The target is a DUF2935 domain-containing protein from Bacillaceae, a largely helical protein whose family name marks a domain of unknown function. The chain used here may be only one domain of it: MNKTLEQEALWEMRFWMQILGDHCRFILESLAEKEKAEIDQAKRFMHVFDELLEEARRPPAESWTALIQRGKEAGEQLRAFKLHLLKRLLTEKISFSLPPTFVNHMVNELEEWLRLAGYYAQGKRPPSVHPLHHDLLWLLDAAGHADAIHDRLDHAEKI

The binder is a 90-residue minibinder, and the rounds below began from this sequence: MSLVEKGRAAVEKARRGEASAEEIAQAMMDLMDELLEKLKKGEASPEETSEMFYILAELYMILSSNFHIPKPTHYELLRKAHRAGFWAFR

Predicted complex (target, then binder):
Amino acid sequence: MNKTLEQEALWEMRFWMQILGDHCRFILESLAEKEKAEIDQAKRFMHVFDELLEEARRPPAESWTALIQRGKEAGEQLRAFKLHLLKRLLTEKISFSLPPTFVNHMVNELEEWLRLAGYYAQGKRPPSVHPLHHDLLWLLDAAGHADAIHDRLDHAEKI
Amino acid sequence: MSLVEKGRAAVEKARRGEASAEEIAQAMMDLMDELLEKLKKGEASPEETSEMFYILAELYMILSSNFHIPKPTHYELLRKAHRAGFWAFR
């Protein structure tokens, strides 16, 4: 039997809330201790997505579309926070150990949740996309980042 | 056998048509798990890390070109790549 739209949406939500919680943990682990405001904000988002994950795993206290809508709104807030971090990283106004390209990947992954959630919150099934394309781009980009580190080590021996 | 040698062996087996979709996906997961553990321990050089991500991309291309990948398998590959990428970027 095929999944109902509700079953499909909650299955997606459980995956994406886990991914977005992981993004918050990556951010938290990458902020220098002095960045107290951003650390506090990352912790708050981590708790939000962890709670949404648990709500997606148990019988809903609200309609499933309302739960999806809350996950969408939390995702939009996280996007604003990630773009805040990216801006400060690119202008060297924050002590943060992840490169801008990694932060950009986390935004791109978050955009997929927001796309799906936009449809599910309206009670609609999202249009299919080619999921293979996303994973291949991620793998090649990770490889390219490792190459850039290698190239920087070679160039550091100049002078 | 080094991690890169394991990866290259998996690529060659896949290129020869000697691996099922499930075997290729499982090989990718096992390789990412081992890479992740090496990265966490600081035991993966940048050269090894780069080569492993190229190997994983090649396996994924073979898998995607020859088979349908069920969405749960696709998401598990994404999750593992995401975690390995985080540790590689640190």
């Amino acid at each position: 039997m095929n999944k109902t739209l509700e079953q499909e949406a909650l299955w997606e939500m459980r995956f994406w809330m886990q991914i977005l919680g992981d993004h918050c943990r990556f951010i938290l682990e990458s902020l220098a201790e002095k960045e107290k405001a951003e650390i506090d904000q990352a912790k708050r988002f981590m708790h939000v997505f962890d709670e949404l994950l648990e709500e997606a795993r148990r019988p809903p206290a609200e309609s499933w579309t309302a739960l999806i809508q809350r996950g969408k709104e939390a995702g939009e807030q996280l996007r604003a926070f990630k773009l805040h971090l990216l801006k400060r990283l690119l202008t060297e106004k924050i002590s943060f150990s992840l490169p801008p390209t990694f932060v950009n990947h986390m935004v791109n992954e978050l955009e997929e949740w927001l796309r799906l959630a936009g449809y599910y919150a309206q009670g609609k099934r999202p249009p299919s996309v080619h999921p293979l394309h996303h994973d291949l781009l991620w793998l090649l980009d990770a490889a390219g980042h490792a190459d850039a580190i290698h190239d920087r080590l070679d160039h550091a021996e100049k002078i | 056998m080094s991690l890169v040698e394991k990866g290259r062996a998996a690529v060659e087996k896949a290129r020869r048509g000697e691996a099922s979709a499930e075997e290729i996906a499982q090989a990718m997961m096992d390789l990412m798990d081992e890479l992740l553990e090496k990265l966490k321990k600081g035991e993966a050089s940048p050269e090894e890390t780069s080569e492993m991500f190229y190997i994983l991309a090649e396996l994924y291309m073979i898998l995607s070109s020859n088979f349908h990948i069920p969405k749960p398998t696709h998401y598990e590959l994404l999750r593992k790549a995401h975690r390995a990428g985080f540790w590689a970027f640190r």

The site on the target is mostly helical. One stretch runs from W11 and E12 through F15 and H23 to F26 and E29, another includes F102 and E109, and a third runs from H134 and D135 through W138 and A142 to I149, with a short loop around P99 at the edge. It is greasy and aromatic in the middle, with acidic residues scattered through it. The binder met it mainly with its helices 3 and 4. The structures and the binding outcomes below were all computed, not measured. Each round was compared with the baseline, the best design so far.

The first round made two replacements, Y54R on helix 3 and A81V on helix 4. It seems that the pair, placed in the baseline, was favorable to binding, as modelled. Y54 had rested on the target's A143 and hydrogen-bonded to D147; R54 formed a salt bridge with D147 and touched A146. A81 had offered only a backbone hydrogen bond to W138, whereas V81 put its side chain against W138 and A142. Added charge pairing and added greasy surface may both have helped, but the round could not separate them. Both were carried forward.

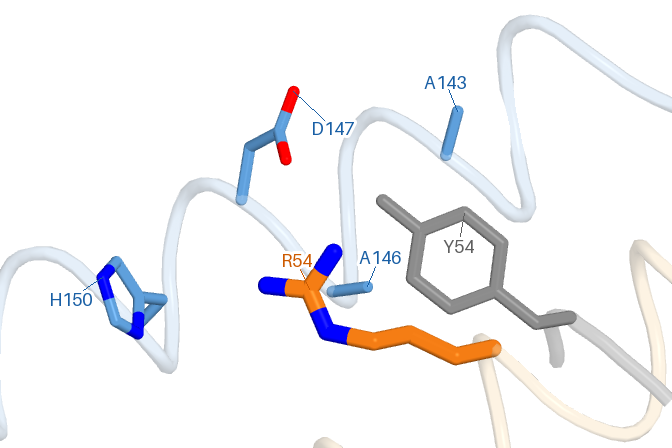
Y54R near the target's A143, A146, D147 and H150, with the old side chain in gray, the new one in orange and target residues in blue. Each close-up shows one of several predicted models, with close polar atoms joined by dashes; the text counts only contacts that most of the models share.

The next replacement was F53V, in the middle of helix 3. With it applied, binding to the target was presumably reduced, and by a large margin. F53 had covered the target's H145, A146 and I149. V53 reached L139 and A143 instead, the binder shifted, and contacts from M28 and M32 to W138 disappeared. Valine was probably too small to fill the space. The baseline stayed as it was.

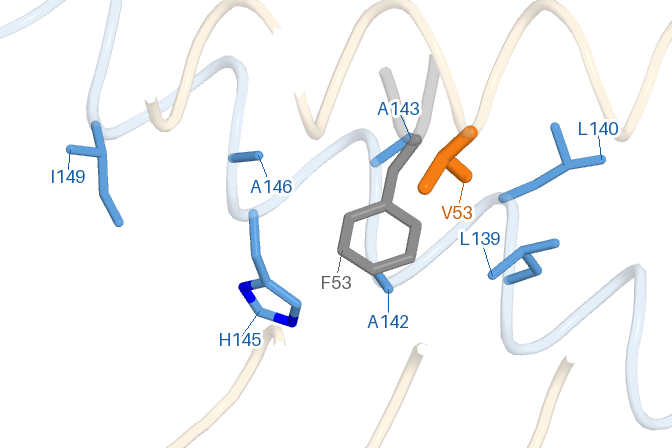
F53V beside the target's L139, A143, H145, A146 and I149.

Y60K on helix 3 and R83Y on helix 4 were then tried together. With both, predicted binding held steady. Y60 had hydrogen-bonded to D135 and lain against W138 and L139; K60 kept W138 and met D135 through a salt bridge. R83 had only grazed F26, while Y83 touched F26 and D22 and hydrogen-bonded to D22. Perhaps one polar link to D135 simply stood in for another. Neither replacement was kept.

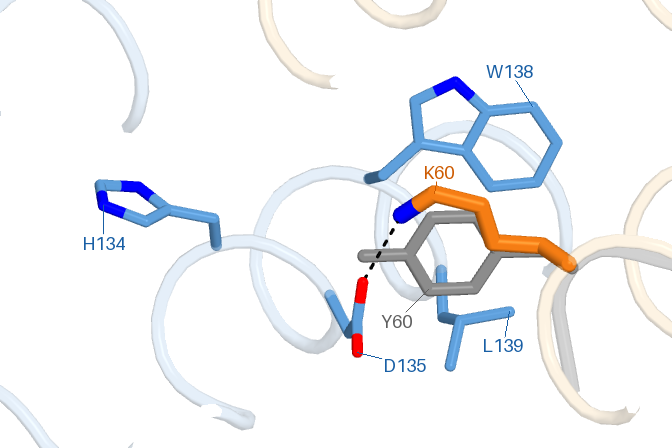
Y60K facing the target's D135, W138 and L139.

K71I changed a residue near the start of helix 4. Introduced into the binder, it gave an affinity predicted to be severely compromised. K71 had lain along W11 and formed a salt bridge with E12. I71 still touched W11, and added H134, but could not pair with the acid. The lost charge pairing is the likely reason. K71 remained in the baseline.

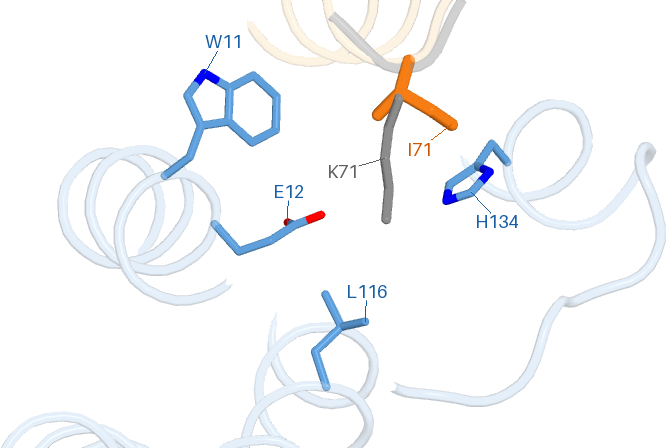
K71I near the target's W11, E12 and H134.

H74S and H82D, both on helix 4, came together in the next round. It seems that this pair, when placed in the baseline, was strongly unfavorable to binding, according to the prediction. H74 had touched H134 and W138; H82 had hydrogen-bonded to H23 and sat among F26, F102 and E109. The model settled on no reliable placement for the new pair, so there were no new contacts to explain the result. The baseline was unchanged.

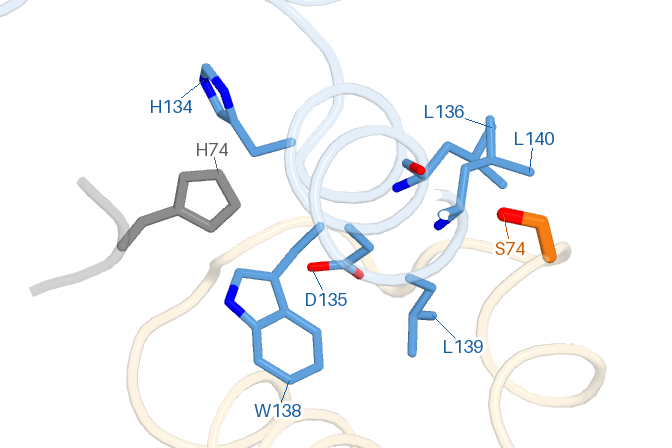
H74S laid onto the earlier design's pose, near the target's H134, D135 and W138.

F89M fell near the end of helix 4. With it applied, binding to the target was presumably maintained. F89 had spread over P99, F102, H145, A148, I149 and R152; M89 kept the first four and dropped the last two. Methionine is also large and greasy, which may be why the swap cost so little. It was not carried forward.

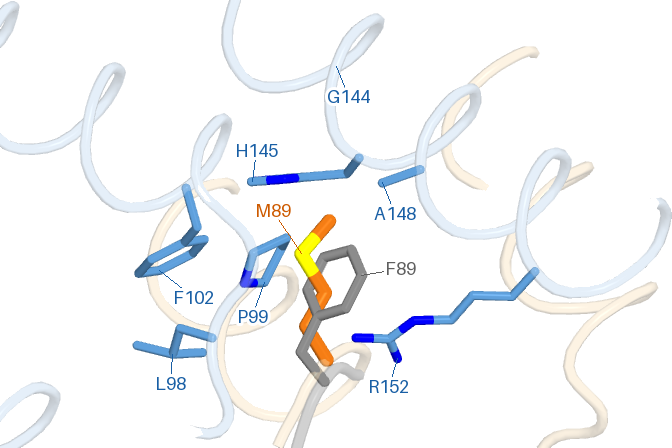
F89M against the target's P99, F102, H145 and A148.

H82D was then placed in the baseline alone. With it, predicted binding improved. D82 kept the hydrogen bond to H23 but gave up the packing around it, and it sat near E109 and D141, which are also acidic. That crowding would normally be expected to cost something, so the contacts don't account for the gain. The result does suggest that the earlier pair failed through H74S, or through the combination. D82 joined the baseline.

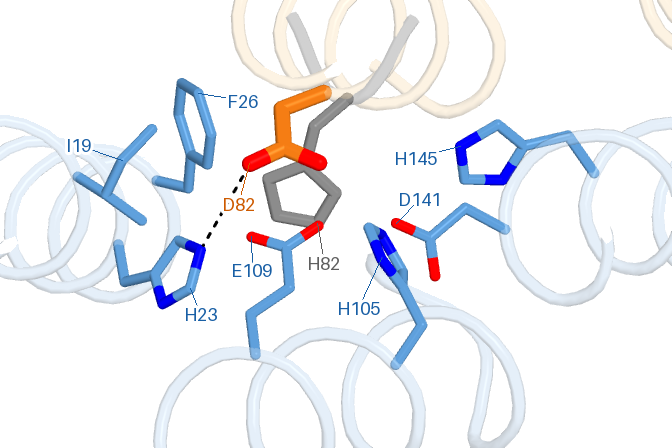
H82D near the target's H23, E109 and D141.

M61F sat on helix 3. Introduced into the binder, it gave an affinity that was conserved, by prediction. M61 had rested against L139, and F61 scarcely reached it. S64 also lost its hydrogen bond to D135, and F86 its contact with F102. The position was perhaps too marginal for a larger side chain to matter. M61 stayed.

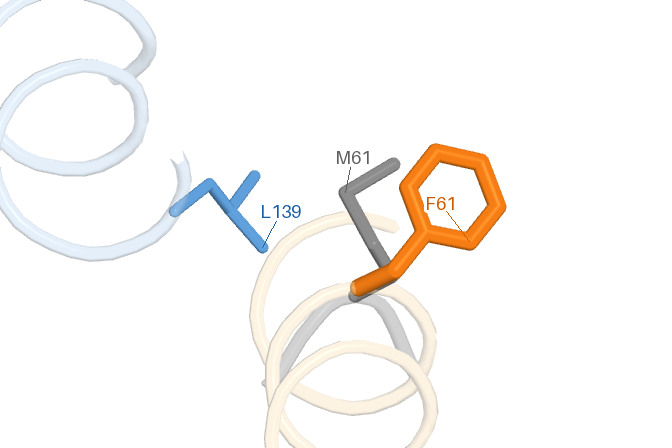
M61F beside the target's L139.

T49V, also on helix 3, followed. It seems that this replacement, when placed in the baseline, was inconsequential for the modelled binding. T49 had touched I149, and V49 did the same. The two side chains are close in size, and no hydrogen bond to the target was at stake. T49 stayed.

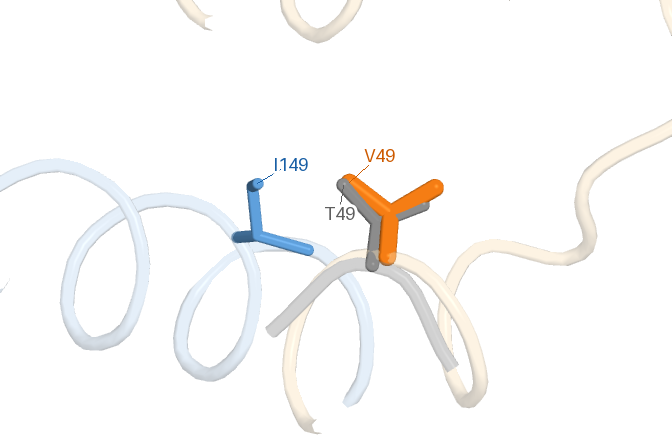
T49V against the target's I149.

F53M returned to the middle of helix 3. With it applied, binding to the target was presumably maintained. M53 left H145, A146 and I149 for A142 and A143, and S64 lost its hydrogen bond to D135. Methionine is longer than the valine tried earlier, which may explain why it served here. F53 was retained.

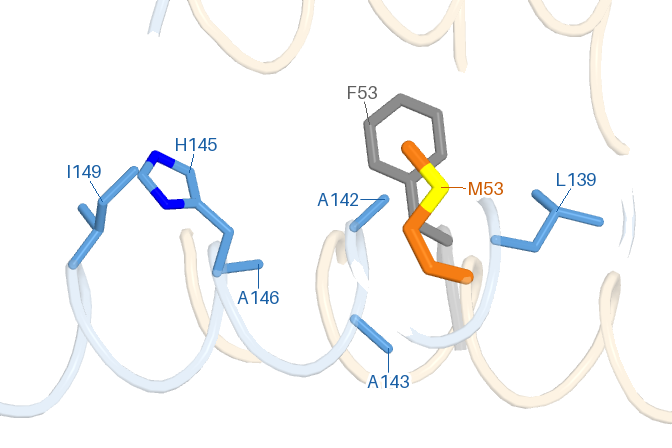
F53M among the target's A142, A143, H145, A146 and I149.

L78F and G85I, both on helix 4, were made together. With them, predicted binding weakened greatly. L78 had touched F15, E109, L137 and W138; F78 kept F15 and E109 but turned to W16 and I19. G85 had hardly met the target, while I85 pressed on F102, W138 and A142. The binder shifted, and M28 and M32 lost W138. Extra bulk at two places may have forced the move, though the round can't assign blame. Neither was kept.

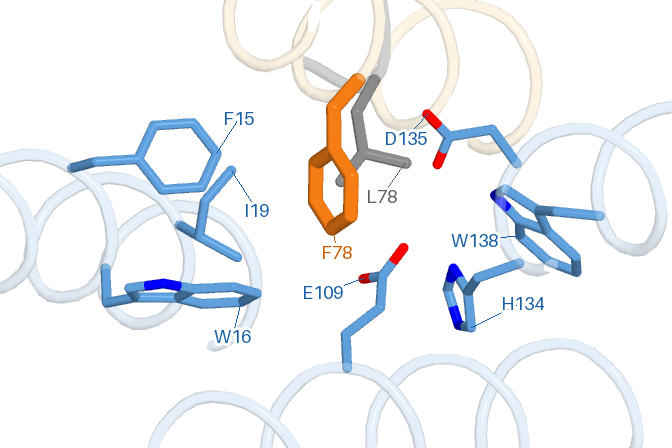
L78F near the target's F15, W16, I19, E109 and W138.

S50D was next, on helix 3. Introduced into the binder, it gave an affinity that was conserved, as far as the model could tell. The side chain of S50 had hydrogen-bonded to the backbone of A146 and touched I149; D50 only touched A146. The binder shifted, losing M28 and M32 from W138 while F53 gained L139 and A142. Those gains may have offset the losses. S50 stayed.

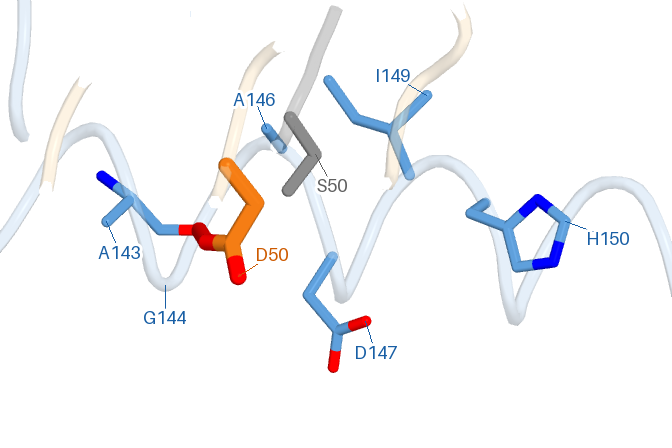
S50D near the target's A146, D147 and I149.

L56I on helix 3 and L78F on helix 4 were tried as a pair. It seems that they were unfavorable to binding when placed in the baseline, as predicted. L56 had barely met W138, and I56 met nothing on the target consistently. F78 kept F15, E109 and W138 and added W16, but lost L137; M32 also lost W138. The larger ring may have fitted poorly, though again it had company. The baseline held.

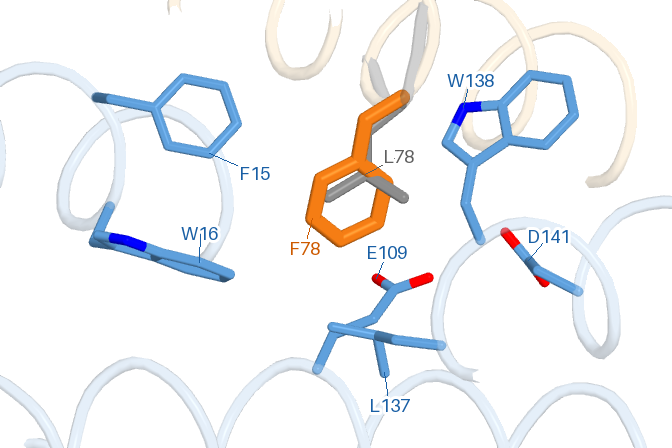
L78F near the target's F15, W16, E109, L137 and W138.

S50A on helix 3 came with R90N at the binder's tail. With both applied, binding to the target was presumably maintained. A50 kept I149 but lost the hydrogen bond to the backbone of A146. R90 had paired with E29 in a salt bridge; N90 hydrogen-bonded to S30 and S97 instead. The new polar contacts may have made up for the old. Neither was adopted.

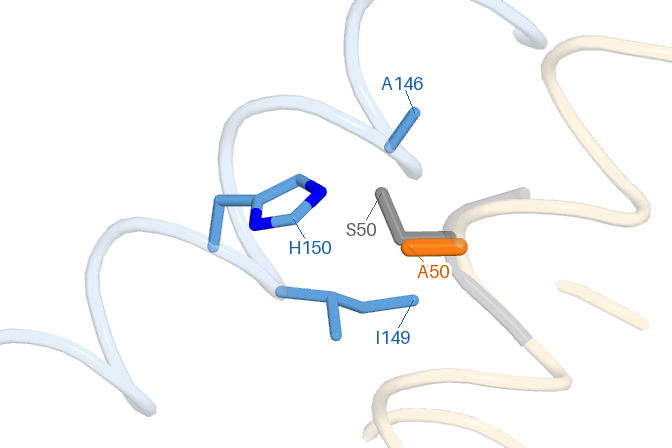
S50A beside the target's A146 and I149.

L78I and D82N, both on helix 4, were made together. With them, predicted binding held steady. I78 kept only F15 of the four residues L78 had touched. N82 gave up H23 and hydrogen-bonded to E109. The contacts don't show why the thinner packing cost so little, and the pair can't say what either replacement did alone. The baseline stood.

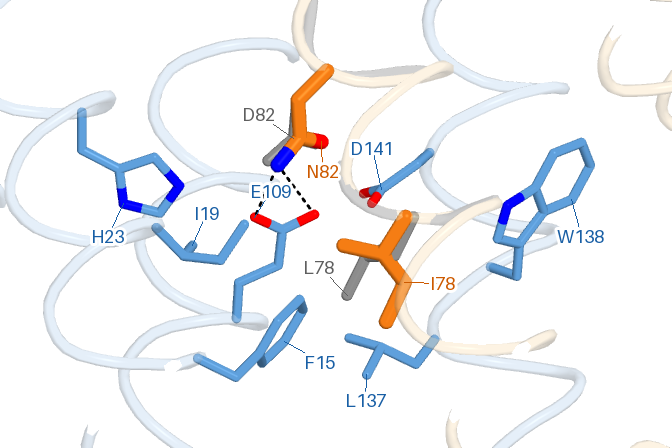
L78I and D82N near the target's F15, H23, E109, L137 and W138.

The best design was therefore the start plus Y54R, A81V and H82D, predicted to bind far better than the starting sequence: MSLVEKGRAAVEKARRGEASAEEIAQAMMDLMDELLEKLKKGEASPEETSEMFRILAELYMILSSNFHIPKPTHYELLRKVDRAGFWAFR

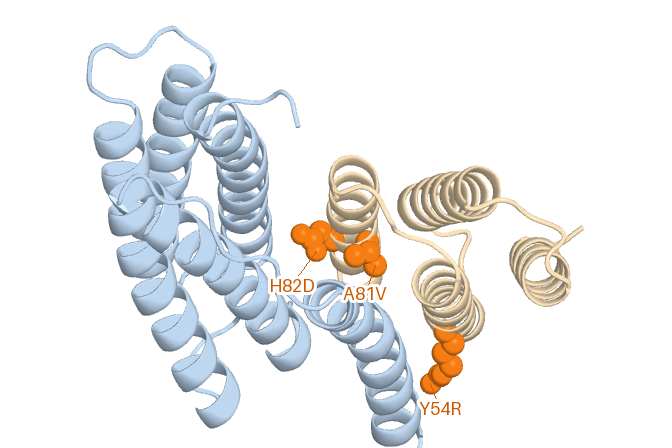
The whole final complex, with the target in pale blue, the binder in pale orange and the changed side chains as orange spheres.

Taken together, the predictions favor a binder that lays large greasy side chains over this target's greasy middle and sets positive charge against its acids at certain places. Position 53 wants length and bulk: phenylalanine or methionine, not valine. Position 89 accepts either of the same two. Position 71 wants a lysine beside W11 and E12, and isoleucine there is best avoided. Position 82 favored aspartate over histidine near H23, for reasons the contacts leave open; asparagine was tried only alongside L78I. At 78, leucine is the safe choice, since phenylalanine did badly both times, though never alone. Keeping H74 is prudent, if not proven. Arginine at 54, facing D147, and valine at 81, against W138 and A142, are favored as a pair. Positions 49, 50 and 61 look forgiving, and lysine at 60 seemed tolerable beside R83Y, so there is less to gain there.